Engineer: A leucine sits among alanines and glutamates on a helix of RraB, the bacterial inhibitor of ribonuclease E. What does a nanobody need to cover that site?

The target is: MIDLPDDENGDVLRRMVARGDDLSRPRIVDFTQVFPTEAAARAFAAKAEADGLFAVVAMTETAENLPWDVVIEHAIAPSHAAVTALELQLAAMAESFGGRADGWGCESVIGDEPLQRPLR

The starting nanobody is: EVQLVESGGGLVQPGGSLRLSCAASGRTSRVYAVGWFRQAPGQEREFVALITMGGASTDYSDSAKGRFTISRDNAKNTVYLQMNSLKPEDTGVYFCAALYTGSSIRLYWGQGTQVTVSS

Modelled complex:
């Protein structure tokens, strides 16, 4: 068994493995940050793209104070270290634009099934 | 919520060493990663190193690899950054940051500690 840390990211990854997910297989992992304005979201996205990351800006909910999403789509094998490192770095960058981290997720990869989202 | 206090900064000659501390208090059980960032005058804050709270996982920037070591003492709720072979380009304010999960994900910062590497 892969020894995963006893924290929230470890819990998520453990549940994926319990369902048969092969964490060694790269896939698109989405990291979401949320912002109070479109201008802030687009400034964050521009900075992320200047750093070589792929960013998608969208409006999701107008009832919340932070209705603008920027999703960083990154192709990695989702090890605990890799996911937690990127989560921390993106959270720090988002705060420079008045935003914050809002989680991460990815498709399941079970067996040899083709990815629904091709790697970039 | 979590409060972070950095210490251990100072003036050191090139080639010297410093050990920074990041002491955490409050709801520390909800902190799952602590990182160090630094900011030189006129520069953007840059990532230096991180450590996860639930395991021994660490990550380093290219500039830190081989010279800096991040570690933790869970009994003291403290994360350390051992900095060896210091160079003038390591000069800056060093901040620790804690990734926290409650009803939402939050990032908590310390006030920073100055590191100056100069002859």
């Amino acid at each position: 068994m892969i020894d995963l840390p006893d924290d929230e990211n470890g819990d998520v990854l453990r549940r994926m493995v319990a369902r048969g997910d092969d964490l060694s297989r790269p896939r698109i992992v989405d990291f979401t940050q949320v912002f109070p304005t479109e201008a802030a979201a687009r400034a964050f996205a521009a900075k992320a793209e200047a750093d070589g990351l792929f960013a998608v800006v969208a409006m999701t909910e107008t009832a919340e104070n932070l209705p603008w999403d920027v999703v960083i789509e990154h192709a990695i094998a989702p090890s605990h270290a890799a996911v937690t490192a990127l989560e921390l770095q993106l959270a720090a960058m988002a705060e420079s634009f008045g935003g914050r981290a809002d989680g991460w997720g990815c498709e399941s990869v079970i067996g040899d099934e083709p990815l629904q989202r091709p790697l970039r | 919520e979590v409060q972070l206090v950095e210490s251990g900064g100072g003036l050191v000659q090139p080639g010297g060493s410093l050990r920074l501390s990041c002491a955490a208090s409050g709801r520390t059980s909800r902190v799952y990663a602590v990182g160090w960032f630094r900011q030189a005058p006129g520069q953007e804050r840059e990532f230096v190193a991180l450590i996860t709270m639930g395991g021994a996982s660490t990550d380093y920037s290219d500039s830190a690899k081989g010279r800096f070591t991040i570690s933790r003492d869970n009994a003291k709720n403290t994360v350390y950054l051992q900095m060896n072979s210091l160079k003038p380009e390591d000069t800056g304010v060093y901040f620790c940051a804690a990734l926290y999960t409650g009803s939402s994900i939050r990032l908590y910062w310390g006030q920073g500690t100055q590191v100056t590497v100069s002859s």

Analyst: All structures and outcomes here are computed predictions, not laboratory measurements. Numbering is sequential along each chain, not an antibody scheme. That leucine, target Leu88, meets binder Phe37, Leu50 and Leu99. Nearby, binder Tyr32 and Trp109 hydrogen-bond to target Glu87 and Glu95, respectively.

Engineer: After p.Val34Leu in CDR1, how well does the nanobody bind?

Analyst: Less well, the prediction says. Val34 grazes target Leu88, while the longer leucine finds no lasting contact. So small a contact change hardly explains the drop.

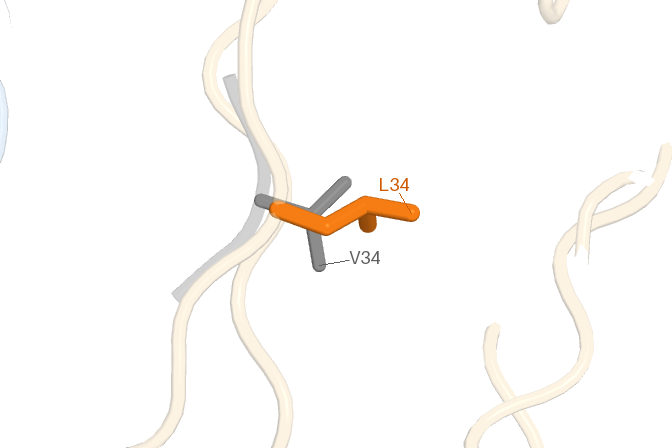
The p.Val34Leu site, with the old side chain gray and the new orange; target residues, when drawn in close-ups, are blue. Dashes in these pictures mark polar contacts in a single prediction; only those that persist from model to model count as bonds in the text.

Engineer: How does p.Val34Met compare with the running best?

Analyst: It probably matches it. Methionine also makes no stable target contact, and the starting design stays.

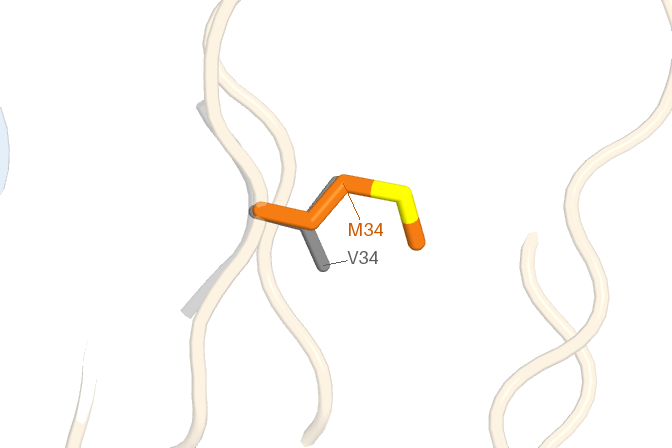
A close-up of p.Val34Met.

Engineer: Would ordering p.Tyr32Phe/p.Thr101Ile/p.Leu107Met give me a better binder?

Analyst: No, a far worse one is predicted, with no reliable placement on the target. The replacements remove the hydroxyls through which CDR1 Tyr32 and CDR3 Thr101 bond to target Glu87 and Glu8. They also alter CDR3 Leu107, which lies against target Ala91, Ala92 and Glu95. Any of these could be responsible.

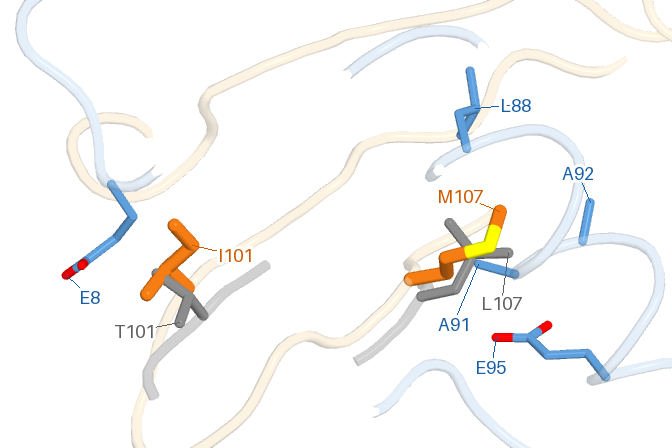
Replacements p.Thr101Ile/p.Leu107Met with target Glu8, Ala91, Ala92 and Glu95.

Engineer: How well does it bind after p.Leu99Val in CDR3?

Analyst: Far less well, by prediction. Leu99 rests on target Glu87 and Leu88, and the variant has no convincing bound arrangement. Shorter, beta-branched valine probably cannot fill that central space.

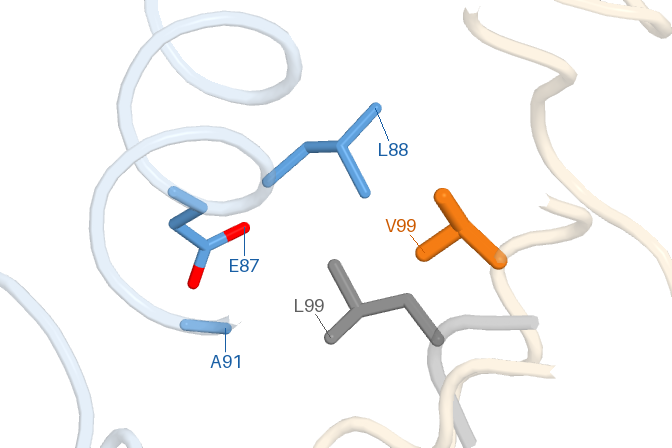
Replacement p.Leu99Val with target Glu87, Leu88 and Ala91.

Engineer: Evaluate p.Gly54Arg/p.Ala56Ser/p.Ser57Gly, all in CDR2.

Analyst: It probably outperforms the start and becomes the running best. Gly54 only skims target Pro5, Asp6 and Asp7, whereas arginine lies against Asp6 and hydrogen-bonds to its backbone. Binder position 56 stays uninvolved, Gly57 gives up most contact with target Ala81, and Thr101 loses its bond to target Glu8. A positive charge plausibly suits this acidic loop, though the trial does not isolate it.

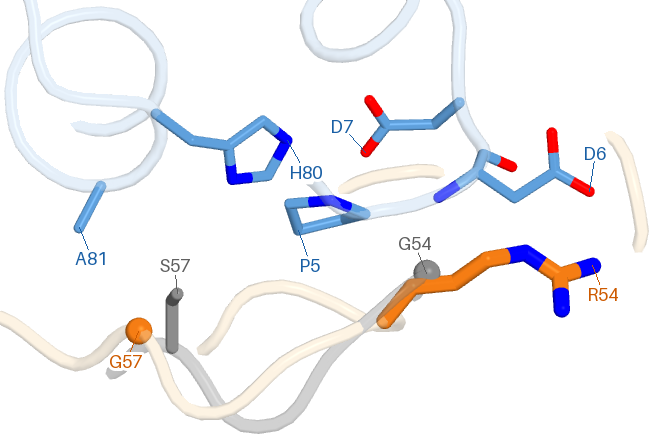
Replacements p.Gly54Arg/p.Ser57Gly with target Pro5, Asp6, Asp7 and Ala81.

Engineer: Would p.Thr101Arg give me a better binder than I have now?

Analyst: No, an equivalent one is expected, so threonine stays. Arginine keeps the contact with target Glu8 and adds salt bridges to Glu8 and Glu87. The cost of stripping water from those charges may offset their attraction.

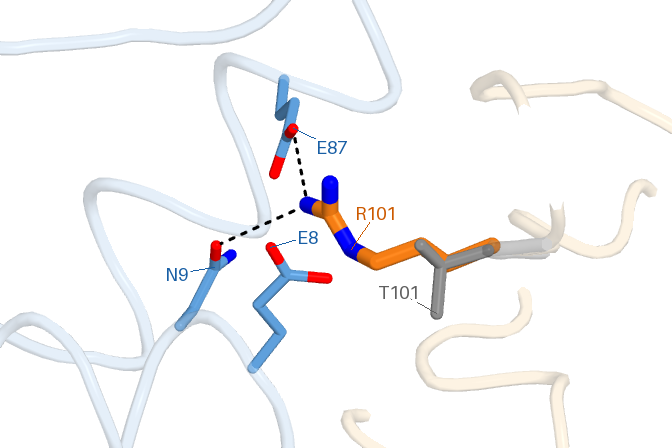
Replacement p.Thr101Arg with target Glu8, Asn9 and Glu87.

Engineer: After p.Leu50Phe/p.Leu107Asn, how well does it bind?

Analyst: Predicted binding is far poorer, with no trustworthy placement. CDR2 Leu50 covers target Ala85 and Leu88, while Leu107 covers target Ala91, Ala92 and Glu95. Phenylalanine may crowd the helix, or polar asparagine may suit its alanines poorly.

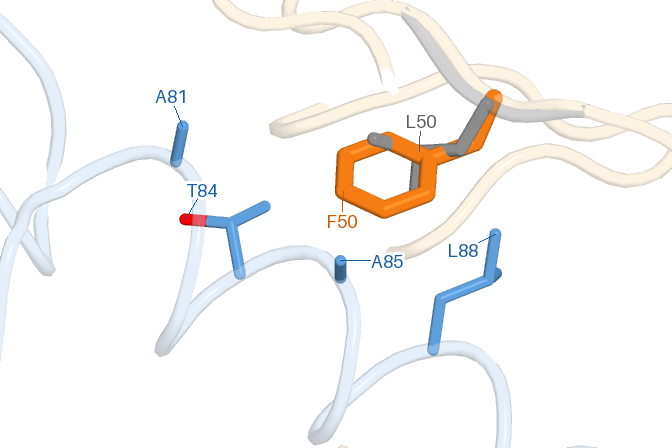
Replacement p.Leu50Phe, overlaid on the earlier design's pose, with target Thr84, Ala85 and Leu88.

Engineer: How does p.Gly55Trp/p.Ile105Tyr compare with the running best?

Analyst: It probably falls far short. CDR2 Gly55 brushes target Pro5, and CDR3 Ile105 sits against target Ala101 and Asp102. Either aromatic ring might be too bulky, but the variant's position is too uncertain to tell.

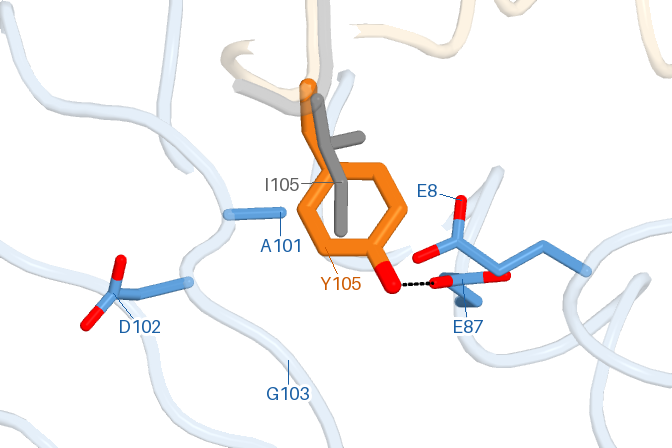
Replacement p.Ile105Tyr with target Ala101, Asp102 and Gly103.

Engineer: Would ordering p.Thr52His/p.Ser104Trp be an improvement?

Analyst: No, expect a much worse binder, without a dependable bound structure. CDR2 Thr52 fits against target His80 and Thr84, while CDR3 Ser104 just reaches target Arg100. Both replacements add bulk, perhaps more than fits.

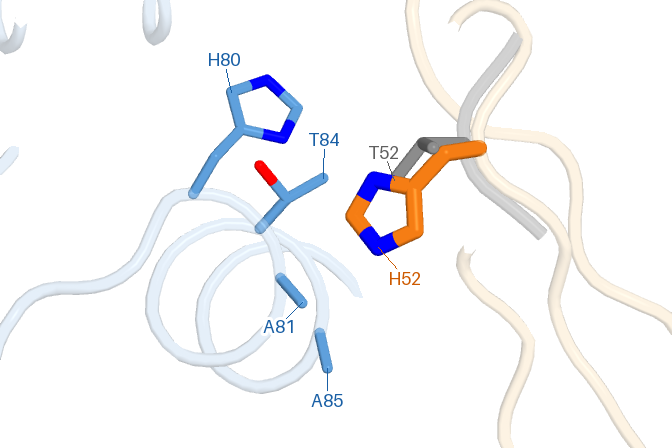
Replacement p.Thr52His with target His80 and Thr84.

Engineer: How well does it bind after p.Gly55Ala/p.Thr101Arg/p.Ile105Thr?

Analyst: Far less well in the prediction, which cannot place it reliably. Arg101 alone is tolerated, so suspicion falls on the other replacements or the combination. Alanine may restrict the binder's turn near target Pro5, and threonine offers less hydrophobic surface to target Ala101.

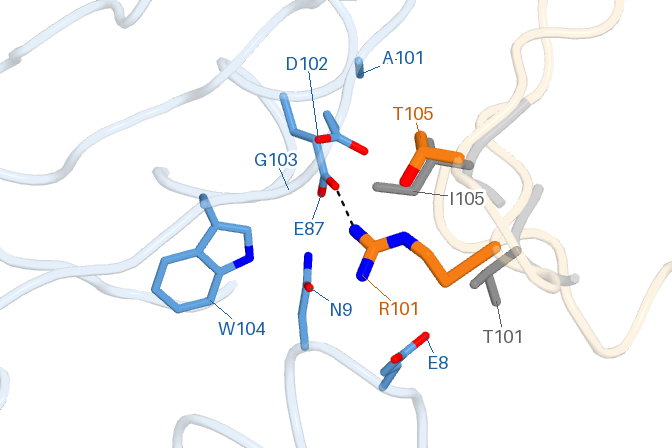
Replacements p.Thr101Arg/p.Ile105Thr with target Glu8, Glu87, Ala101 and Asp102.

Engineer: Evaluate p.Asp59Tyr, in CDR2, against the running best.

Analyst: It probably outperforms it and is carried forward. Asp59 touches target Ala85, whereas tyrosine covers both Ala82 and Ala85. Elsewhere, binder Phe47 gains target Leu88, and binder Thr52 loses target Thr84. The ring likely suits this flat alanine patch, and removing a negative charge may help against an acidic target.

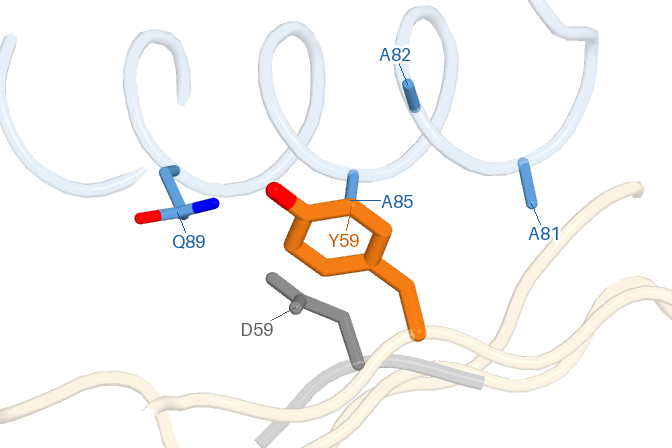
Replacement p.Asp59Tyr with target Ala81, Ala82 and Ala85.

Engineer: Would p.Val34Met give me a better binder on this background?

Analyst: No, an equivalent one is predicted. Neither side chain holds a target contact, and valine stays.

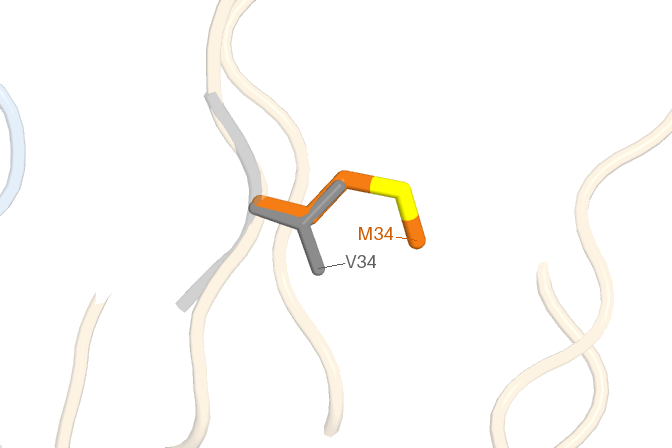
The binder's side chains at p.Val34Met.

Engineer: After p.Tyr32Arg/p.Ile105Thr, how well does it bind?

Analyst: Less well, as modelled. Tyr32 touches target Asp7, Thr84 and Glu87, hydrogen-bonding to the last. Arginine keeps Asp7 and forms salt bridges with target Glu8 and Glu87, but loses Thr84. Thr105 only grazes target Ala101 and its surroundings. Despite some contacts gained elsewhere, charge pairing apparently fails to repay the lost packing, though neither replacement can be blamed alone.

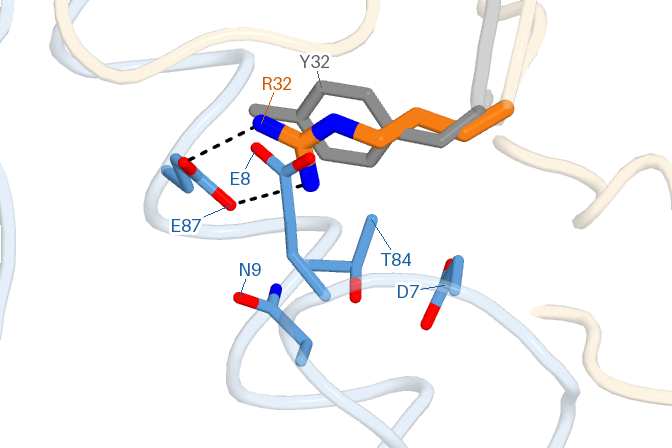
Replacement p.Tyr32Arg with target Asp7, Glu8, Thr84 and Glu87.

Engineer: How does p.Tyr100Ala/p.Thr101Arg, in CDR3, compare?

Analyst: It probably outperforms the running best and takes its place. Thr101, here hydrogen-bonded to target Glu8, gives way to an arginine that forms salt bridges with target Glu8 and Glu87 and a hydrogen bond to Asn9. Binder position 100 has no lasting target contact either way. Since arginine alone brings no gain on the earlier background, Ala100 may help the loop position it, but Tyr59 is also new since then.

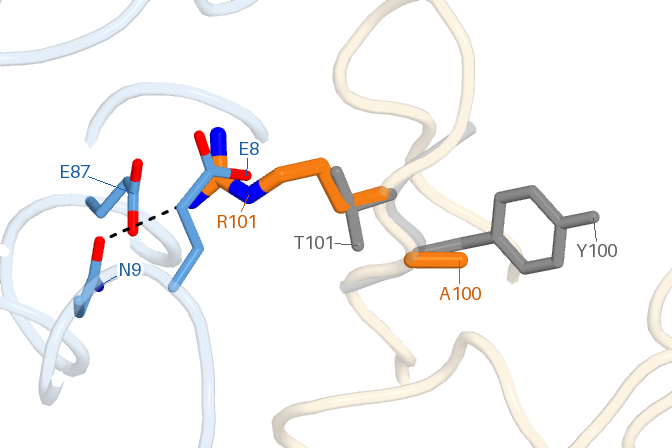
Replacements p.Tyr100Ala/p.Thr101Arg with target Glu8, Asn9 and Glu87.

Engineer: Would ordering the reversion p.Ser56Ala give me a better binder?

Analyst: No, expect an equivalent one, so serine stays. Neither residue engages the target steadily. Binder Thr52 regains target Thr84, while Arg54 loses its bond to the backbone of target Asp6.

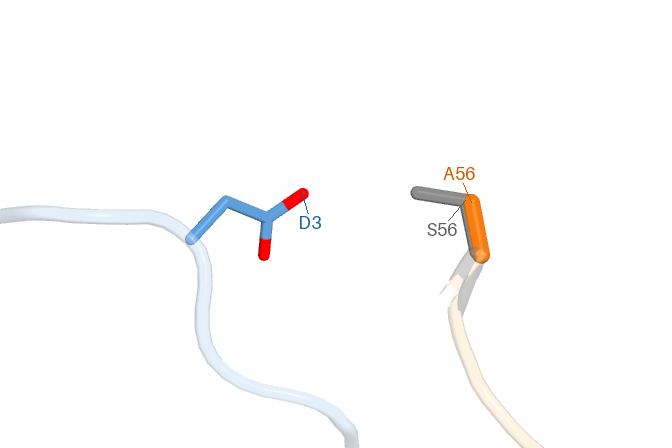
Replacement p.Ser56Ala with target Asp3.

Engineer: How well does it bind after p.Gly55His/p.Ser104Thr/p.Arg106Tyr?

Analyst: Less well, by prediction. His55 and Thr104 turn glancing contacts with target Pro5 and Arg100 into fuller ones, while CDR3 position 106 stays unengaged. However, target Glu87 loses its packing with binder Tyr32 and its salt bridge with binder Arg101. Those losses may outweigh the gains at the rim.

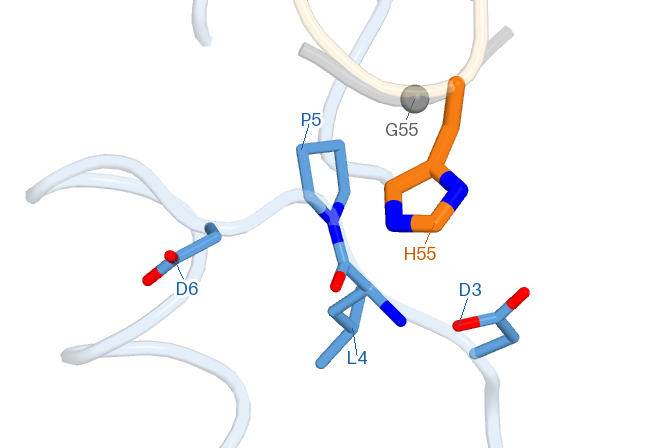
Replacement p.Gly55His with target Asp3, Leu4, Pro5 and Asp6.

Engineer: Evaluate p.Ala97Pro, at the base of CDR3.

Analyst: It probably matches the running best and is not kept. Proline meets target Leu88 more fully than alanine does, and binder Phe37 gains target Gln89. Arg54 loses its backbone bond to target Asp6, so the changes may cancel.

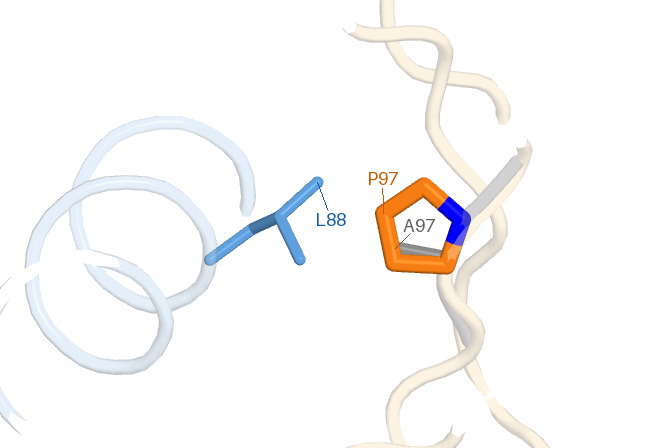
Replacement p.Ala97Pro with target Leu88.

Engineer: Which design is best overall?

Analyst: The one carrying p.Gly54Arg/p.Ala56Ser/p.Ser57Gly/p.Asp59Tyr/p.Tyr100Ala/p.Thr101Arg. It is predicted to be far better than the start, with a confidently modelled interface.

Its sequence is: EVQLVESGGGLVQPGGSLRLSCAASGRTSRVYAVGWFRQAPGQEREFVALITMRGSGTYYSDSAKGRFTISRDNAKNTVYLQMNSLKPEDTGVYFCAALARGSSIRLYWGQGTQVTVSS

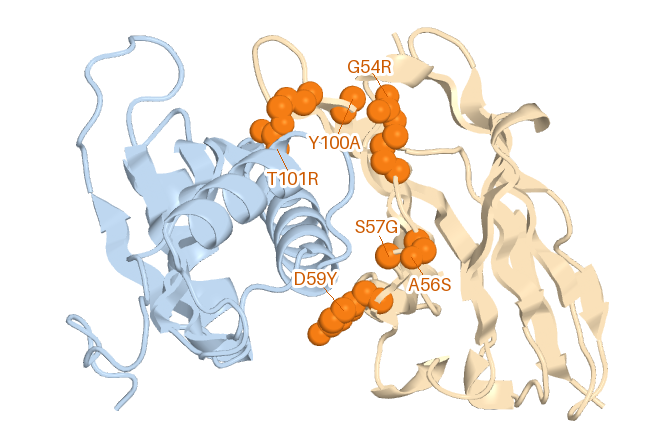
The whole final complex, with the target pale blue, the binder pale orange and side chains that differ from the start as orange spheres.

Engineer: What does this target want from a binder?

Analyst: The predictions favor a close hydrophobic cover for the target helix around Leu88: binder leucines at 50, 99 and 107, framework aromatics Phe37, Phe47 and Trp109, and Tyr59 over target Ala81, Ala82 and Ala85. Binder Thr52 and Ile105 fit against target His80 and Ala101 on either side.

Around that core, they favor hydrogen-bond donors and complementary charges. Binder Tyr32 meets target Glu87, Arg54 meets target Asp6, and Glu44 meets target Lys47. Arg101, accompanied by Ala100, reaches target Glu8, Asn9 and Glu87.

They disfavor valine at binder position 99 and leucine at 34. Combinations altering binder Tyr32, Leu50, Thr52, Gly55, Ile105 or Leu107 also fare worse, though individual blame is uncertain. Extra salt bridges alone need not help, and the favored designs add contacts while preserving the central packing.